# Side-chain preferences at a thymidylate kinase interface

A threonine in a helix of thymidylate kinase marks this site, where it meets a cluster of phenylalanines from a 65-residue minibinder. Target strands, a glycine-containing loop and several basic side chains lie around it.

Target sequence: MILGYHKKKMKRNSYPGKFIVFEGLDGSGKTIQADLLVKNLKRAGEQAHLTAEPTIYLIGGLIRSRLARDWESSPECLELLFAADREHHLKKEIEPLLAKGVYVVCDRYAFSSMAYGGLGIKDKAWIRDLNRHALLPNLTFLVKTRPAVSMQRIQKSRFGTELFEKEKELGLVWKEYEKLVKEFRNIVLIDGEQSIKDVASSIFSIIRKKFLKA

Starting binder sequence: MPYRLDLTPEEIEQLKDYFKDFEGDSYDDDLFDDYTDEELNDFLSFFYHRKHPQIKRSGRVKLRR

Modelled complex:
Amino acid sequence: MILGYHKKKMKRNSYPGKFIVFEGLDGSGKTIQADLLVKNLKRAGEQAHLTAEPTIYLIGGLIRSRLARDWESSPECLELLFAADREHHLKKEIEPLLAKGVYVVCDRYAFSSMAYGGLGIKDKAWIRDLNRHALLPNLTFLVKTRPAVSMQRIQKSRFGTELFEKEKELGLVWKEYEKLVKEFRNIVLIDGEQSIKDVASSIFSIIRKKFLKA
Amino acid sequence: MPYRLDLTPEEIEQLKDYFKDFEGDSYDDDLFDDYTDEELNDFLSFFYHRKHPQIKRSGRVKLRR
């Protein structure tokens, strides 16, 4: 019996497709990097699909409106919504594509809940338990930017301020992300303060070595 | 899979401005040169949805001036 199986761990991906996740602070460049990976995978002859959490579906809409401060909730309520949106996302979109052999590249996932949710929720084990049935990504790229750099990029945007977009909070979120690198396998730290093209080349080099044998 | 927006050229340039601020010593103003118009519109729509709770049915991006 292999003792590496913990009852609280996320599920291994047994589908033929590869599940790739991008994580990082807002302003890190993770979203453009996720798109560039999809384009590079397609150019390499693979099927690839870009998606995100919170989703564009109904539960994701409730989350996005909360993040925009259109209404108030406890941090526990918000994390329950993220978990529900994620479960629906997995069944409706991610798993069917993985079953067809598609690379699914997702902008934010359960690690965002663990990092951001950890600011307002003392019971961090509860956040992990909410996500124990979620699919574990084959690989997660954690795109590193200093909180000040992320804040500078956010403040120059024409978008409104969202929940968790103060520099002090970004620093605390980043510390939670650092803990996750030690806790979970297959999180790869990427220096997000280089040019967009250089970051994309680094990411694709890793994908080639791990998944693209020819 | 994001809801596609019918972006005007002005809206496209405004959304692209966000990425100009990722400049270190290697700003890449040709970042989108190998995108087709459809690919660029799809990505910028996807990116816009990341920042807004709902997209208006008109397909117009609401940006602060």

Each design carries one binder mutation and is compared with the baseline, the best sequence up to that point. All structures and binding outcomes here are computed predictions, with no measured affinities behind them.

## Aromatic positions facing the target's loops

His52Glu, in the binder's second helix, is neutral by the score. The histidine rests against target Phe159, whereas glutamate finds no lasting partner and the binder shifts. The ring contact appears dispensable, and the starting sequence remains the baseline.

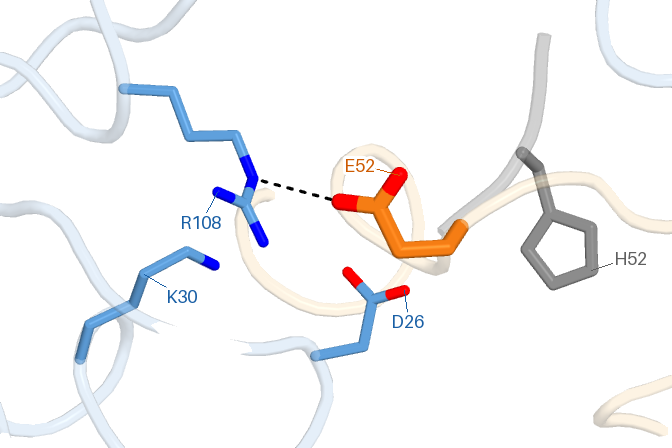
His52Glu is shown with the old binder laid onto the new pose, the old side chain gray, the new one orange, and target Asp26, Lys30 and Arg108 blue. Each close-up shows one of several predicted models, with close polar atoms joined by dashes; the discussion ignores those that don't recur across predictions.

Phe22Tyr, in the first helix, brings a large predicted gain and becomes the baseline. Phenylalanine lies against target Gly29, Arg153 and Ile196; tyrosine instead meets Gly27 and Ser157 and hydrogen-bonds to the Gly27 backbone. The added hydroxyl plausibly suits a loop whose glycines leave the backbone accessible. The pose also shifts, bringing binder Tyr3 onto target Thr51, so the benefit may be partly indirect.

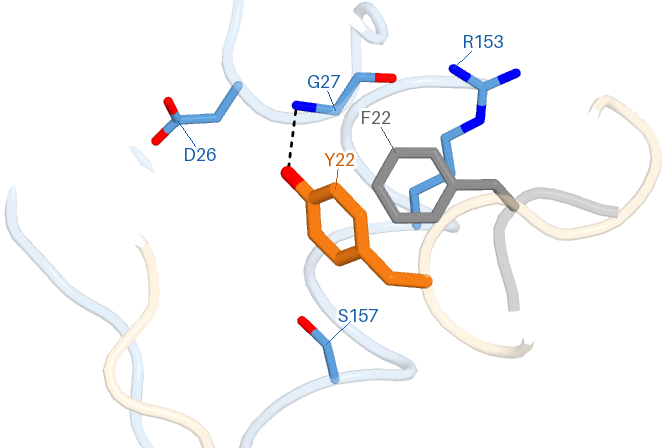
Phe22Tyr is overlaid on the new pose beside target Asp26, Gly27, Arg153 and Ser157.

## Charged positions along the interface

Asp28Gln, in the loop between the binder's helices, is inferior by the score. Aspartate contacts target Lys197 and hydrogen-bonds to its backbone, while glutamine only leans on Ile196. A short, negatively charged acceptor probably fits better beside this lysine.

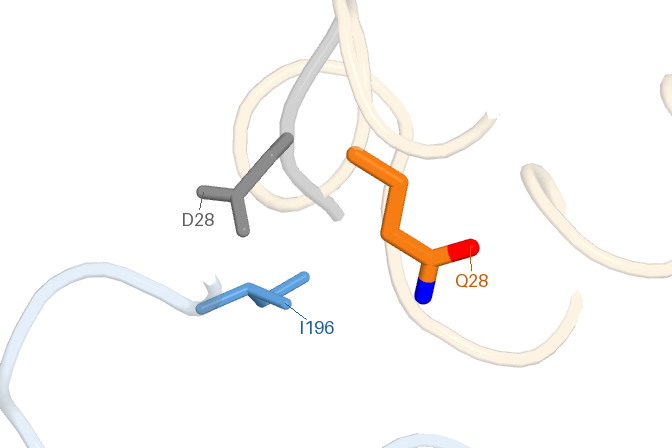
Asp28Gln is overlaid on the new pose beside target Ile196.

Glu23Thr, in the first helix, leaves the prediction essentially unchanged and is not kept. Both residues touch target Ile196. Threonine adds a hydrogen bond from its backbone to target Arg153, but binder Tyr22 loses contact with target Ser157, which may offset it.

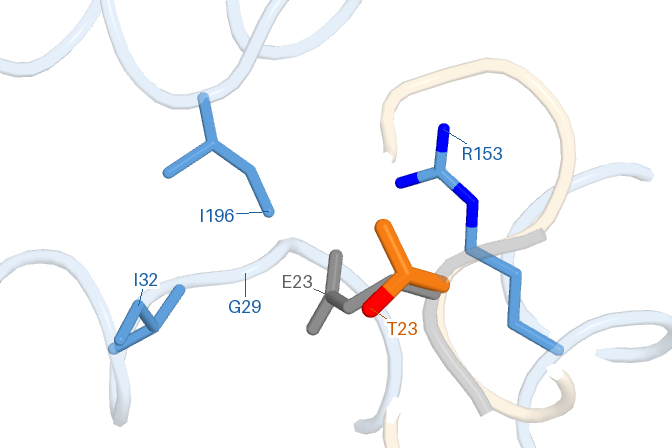
Glu23Thr appears with target Gly29, Ile32, Arg153 and Ile196.

The Lys51Phe design ties with the baseline, which stands. In the second helix, lysine forms a salt bridge with target Asp26 but sits near the similarly charged Lys30 and Arg158. Phenylalanine exchanges this mixture of attraction and repulsion for contact with target Thr31, apparently an even trade.

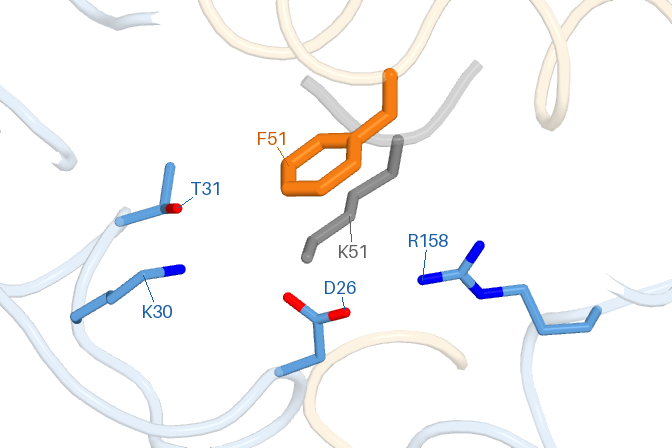
Lys51Phe appears with target Asp26, Lys30, Thr31 and Arg158.

## The strand surface and the interface margins

A large predicted loss follows from Phe46Leu, in the second helix. The ring spans target Thr31, Leu50, Thr51, Ala52 and Asp107, whereas leucine reaches only Leu50 and Thr51. The binder shifts, and its Tyr3 leaves target Thr51. Hydrophobicity alone seems insufficient here, since bridging the target's helix and strands may require a broad ring.

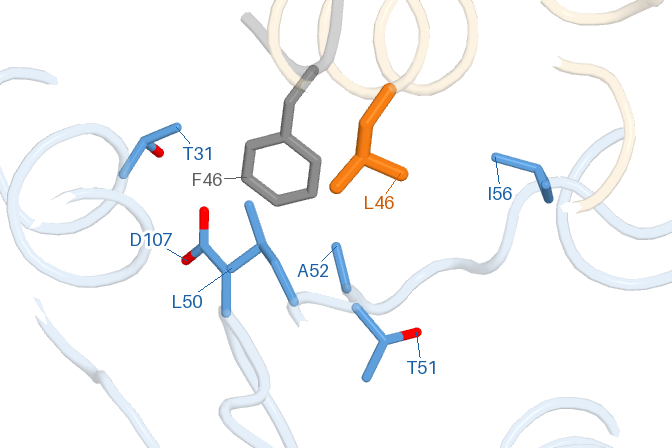
Phe46Leu is drawn among target Thr31, Leu50, Thr51, Ala52, Ile56 and Asp107.

Tyr18Ile, in the first helix, makes no appreciable difference to the score and is set aside. Tyrosine lies against target Ser157 and hydrogen-bonds to its backbone; isoleucine merely grazes Arg158. Those tyrosine contacts therefore seem to contribute little.

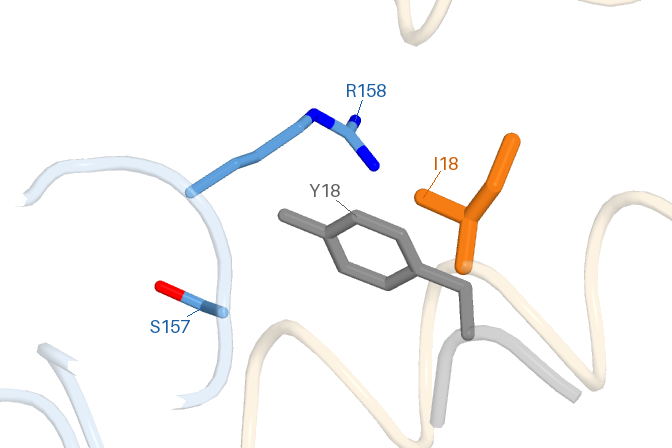
Tyr18Ile appears with target Ser157 and Arg158.

Near the binder's amino terminus, Pro2Ser is also neutral and is not retained. Proline's contact with target His49 gives way to a faint approach to Ile56. Binder Met1 meanwhile settles against target Ile56 and Tyr57, suggesting that this tail can rearrange at little cost.

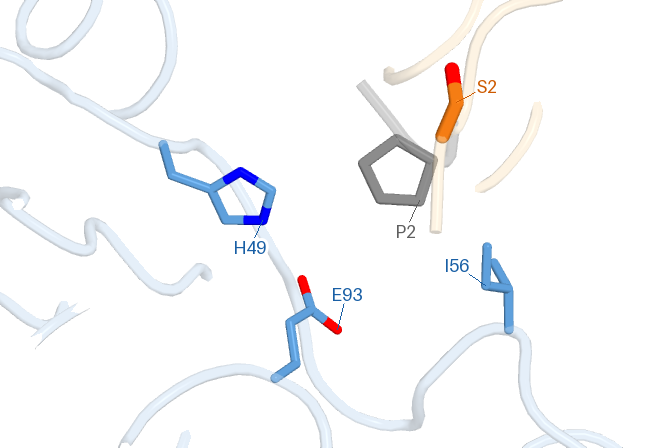
Pro2Ser appears with target His49, Ile56 and Glu93.

Pro53Asp, in the second helix, is superior by the score and joins Phe22Tyr in the baseline. The contacts do not explain this result. Proline has no stable target partner in the preceding baseline, aspartate approaches the like charge of target Glu162, and binder Tyr22 loses its hydrogen bond to target Gly27. Removing a proline might ease the helix, but that is conjecture.

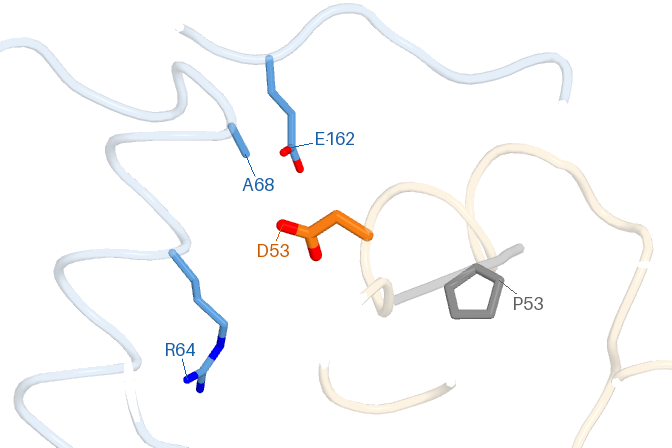
Pro53Asp is overlaid on the new pose beside target Arg64, Ala68 and Glu162.

At the adjacent position, Gln54Ala yields neither a predicted gain nor a loss, so glutamine stays. It contacts target Phe159 and hydrogen-bonds to Glu162, while alanine scarcely reaches Glu162. A regained hydrogen bond between binder Tyr3 and the target Ala52 backbone may compensate.

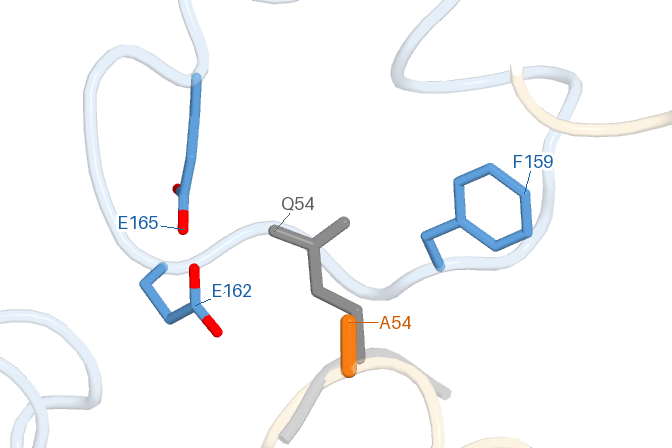
Gln54Ala appears with target Phe159, Glu162 and Glu165.

## The helical surface around target Ile32 and Ile196

Leu31Phe, in the binder's connecting loop, gives a predicted loss. Leucine sits against target Ile32 and Ile196, and phenylalanine keeps both while adding Leu36. However, the salt bridge from binder Asp30 to target Lys197 disappears. The bulkier ring may displace the loop enough to outweigh its extra contact.

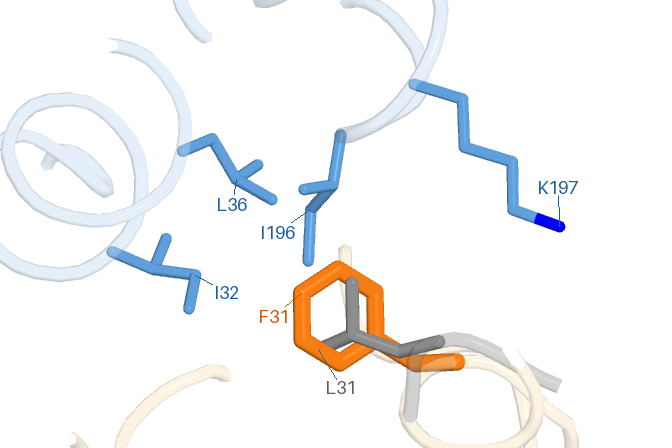
Leu31Phe is drawn among target Ile32, Leu36, Ile196 and Lys197.

In the same loop, Asp25Glu scores level with the baseline and is not adopted. Aspartate pairs with target Arg153, whereas the longer glutamate only brushes Gln152. This salt bridge seems expendable, as ion pairs exposed to water often are.

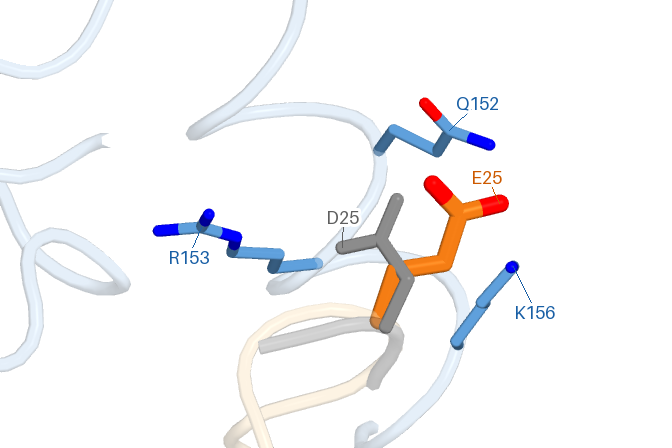
Asp25Glu appears with target Gln152, Arg153 and Lys156.

Phe43Gln, in the second helix, is far inferior by the score. Phenylalanine covers target Thr31, Ile32 and Asp35, but glutamine retains only Asp35. A polar amide is probably a poor substitute for a ring over the threonine methyl group and the neighbouring isoleucine.

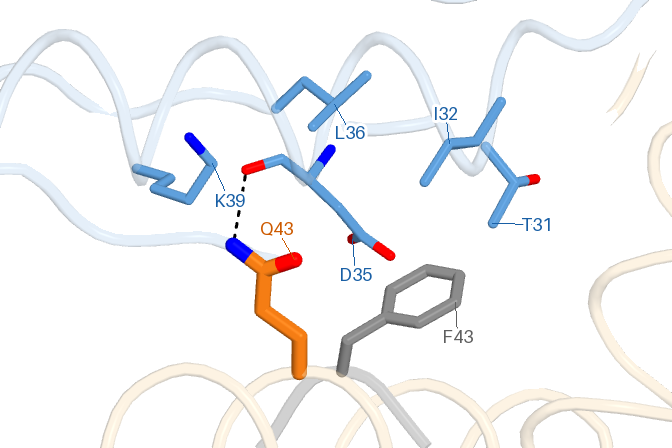
Phe43Gln is drawn among target Thr31, Ile32, Asp35, Leu36 and Lys39.

The prediction hardly moves with Tyr35Asn, in the connecting loop, and the baseline holds. Tyrosine hydrogen-bonds to target Asp35 and lies along Leu36 and Lys39, while asparagine just skims Lys39 and Arg43. The contacts do not readily explain why so much can be given up.

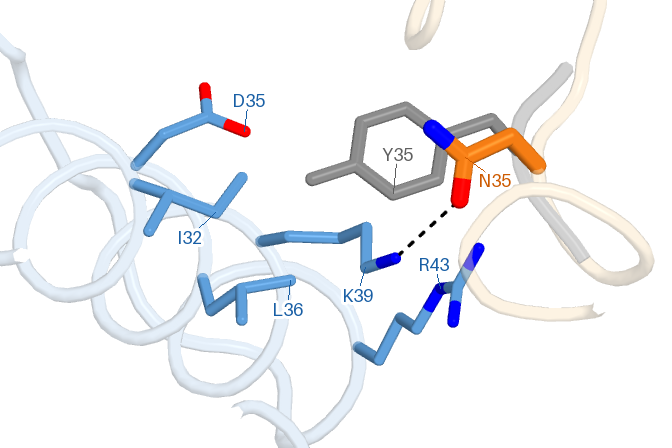
Tyr35Asn appears with target Ile32, Asp35, Leu36, Lys39 and Arg43.

Glu23Met, in the first helix, produces a predicted gain and is carried forward. Glutamate in this baseline makes only glancing contact with target Gly29, Ile32, Arg153 and Ile196. Methionine settles onto Gly29 and Ile196, and its backbone hydrogen-bonds to Arg153. Threonine makes that bond without benefit in an earlier baseline, so longer nonpolar reach is the likelier cause. Binder Phe19 also gains contact with target Ile196, and binder Tyr22 a hydrogen bond to target Asp26.

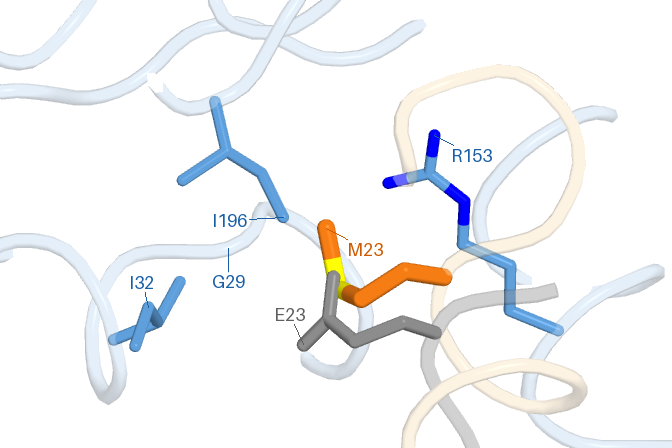
Glu23Met is drawn among target Gly29, Ile32, Arg153 and Ile196.

## The interface as a whole

The best design is Phe22Tyr/Glu23Met/Pro53Asp, a large predicted gain over the start, with a confidently modelled interface.

Final binder sequence: MPYRLDLTPEEIEQLKDYFKDYMGDSYDDDLFDDYTDEELNDFLSFFYHRKHDQIKRSGRVKLRR

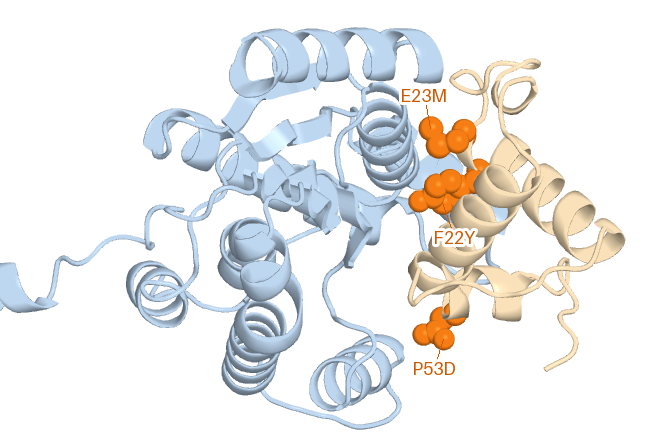
The final complex shows the target in pale blue and the binder in pale orange, with the Phe22Tyr/Glu23Met/Pro53Asp side chains as orange spheres.

The predictions favor a binder anchored by aromatic rings at positions 43 and 46, covering target Thr31, Ile32 and the adjoining strands. In the first helix they prefer tyrosine at 22, able to hydrogen-bond to the target's Asp26–Gly27 loop, and a long nonpolar side chain at 23, against target Gly29 and Ile196. The connecting loop does better with aspartate at 28, near target Lys197, and leucine at 31. Aspartate is preferred to proline at 53, for uncertain reasons.

Binder positions 2, 18, 25, 35, 51, 52 and 54 each tolerate the one substitution examined. The changes to avoid, by these predictions, are a smaller aliphatic residue at 46, a polar amide at 43, a longer neutral side chain at 28 and aromatic bulk at 31.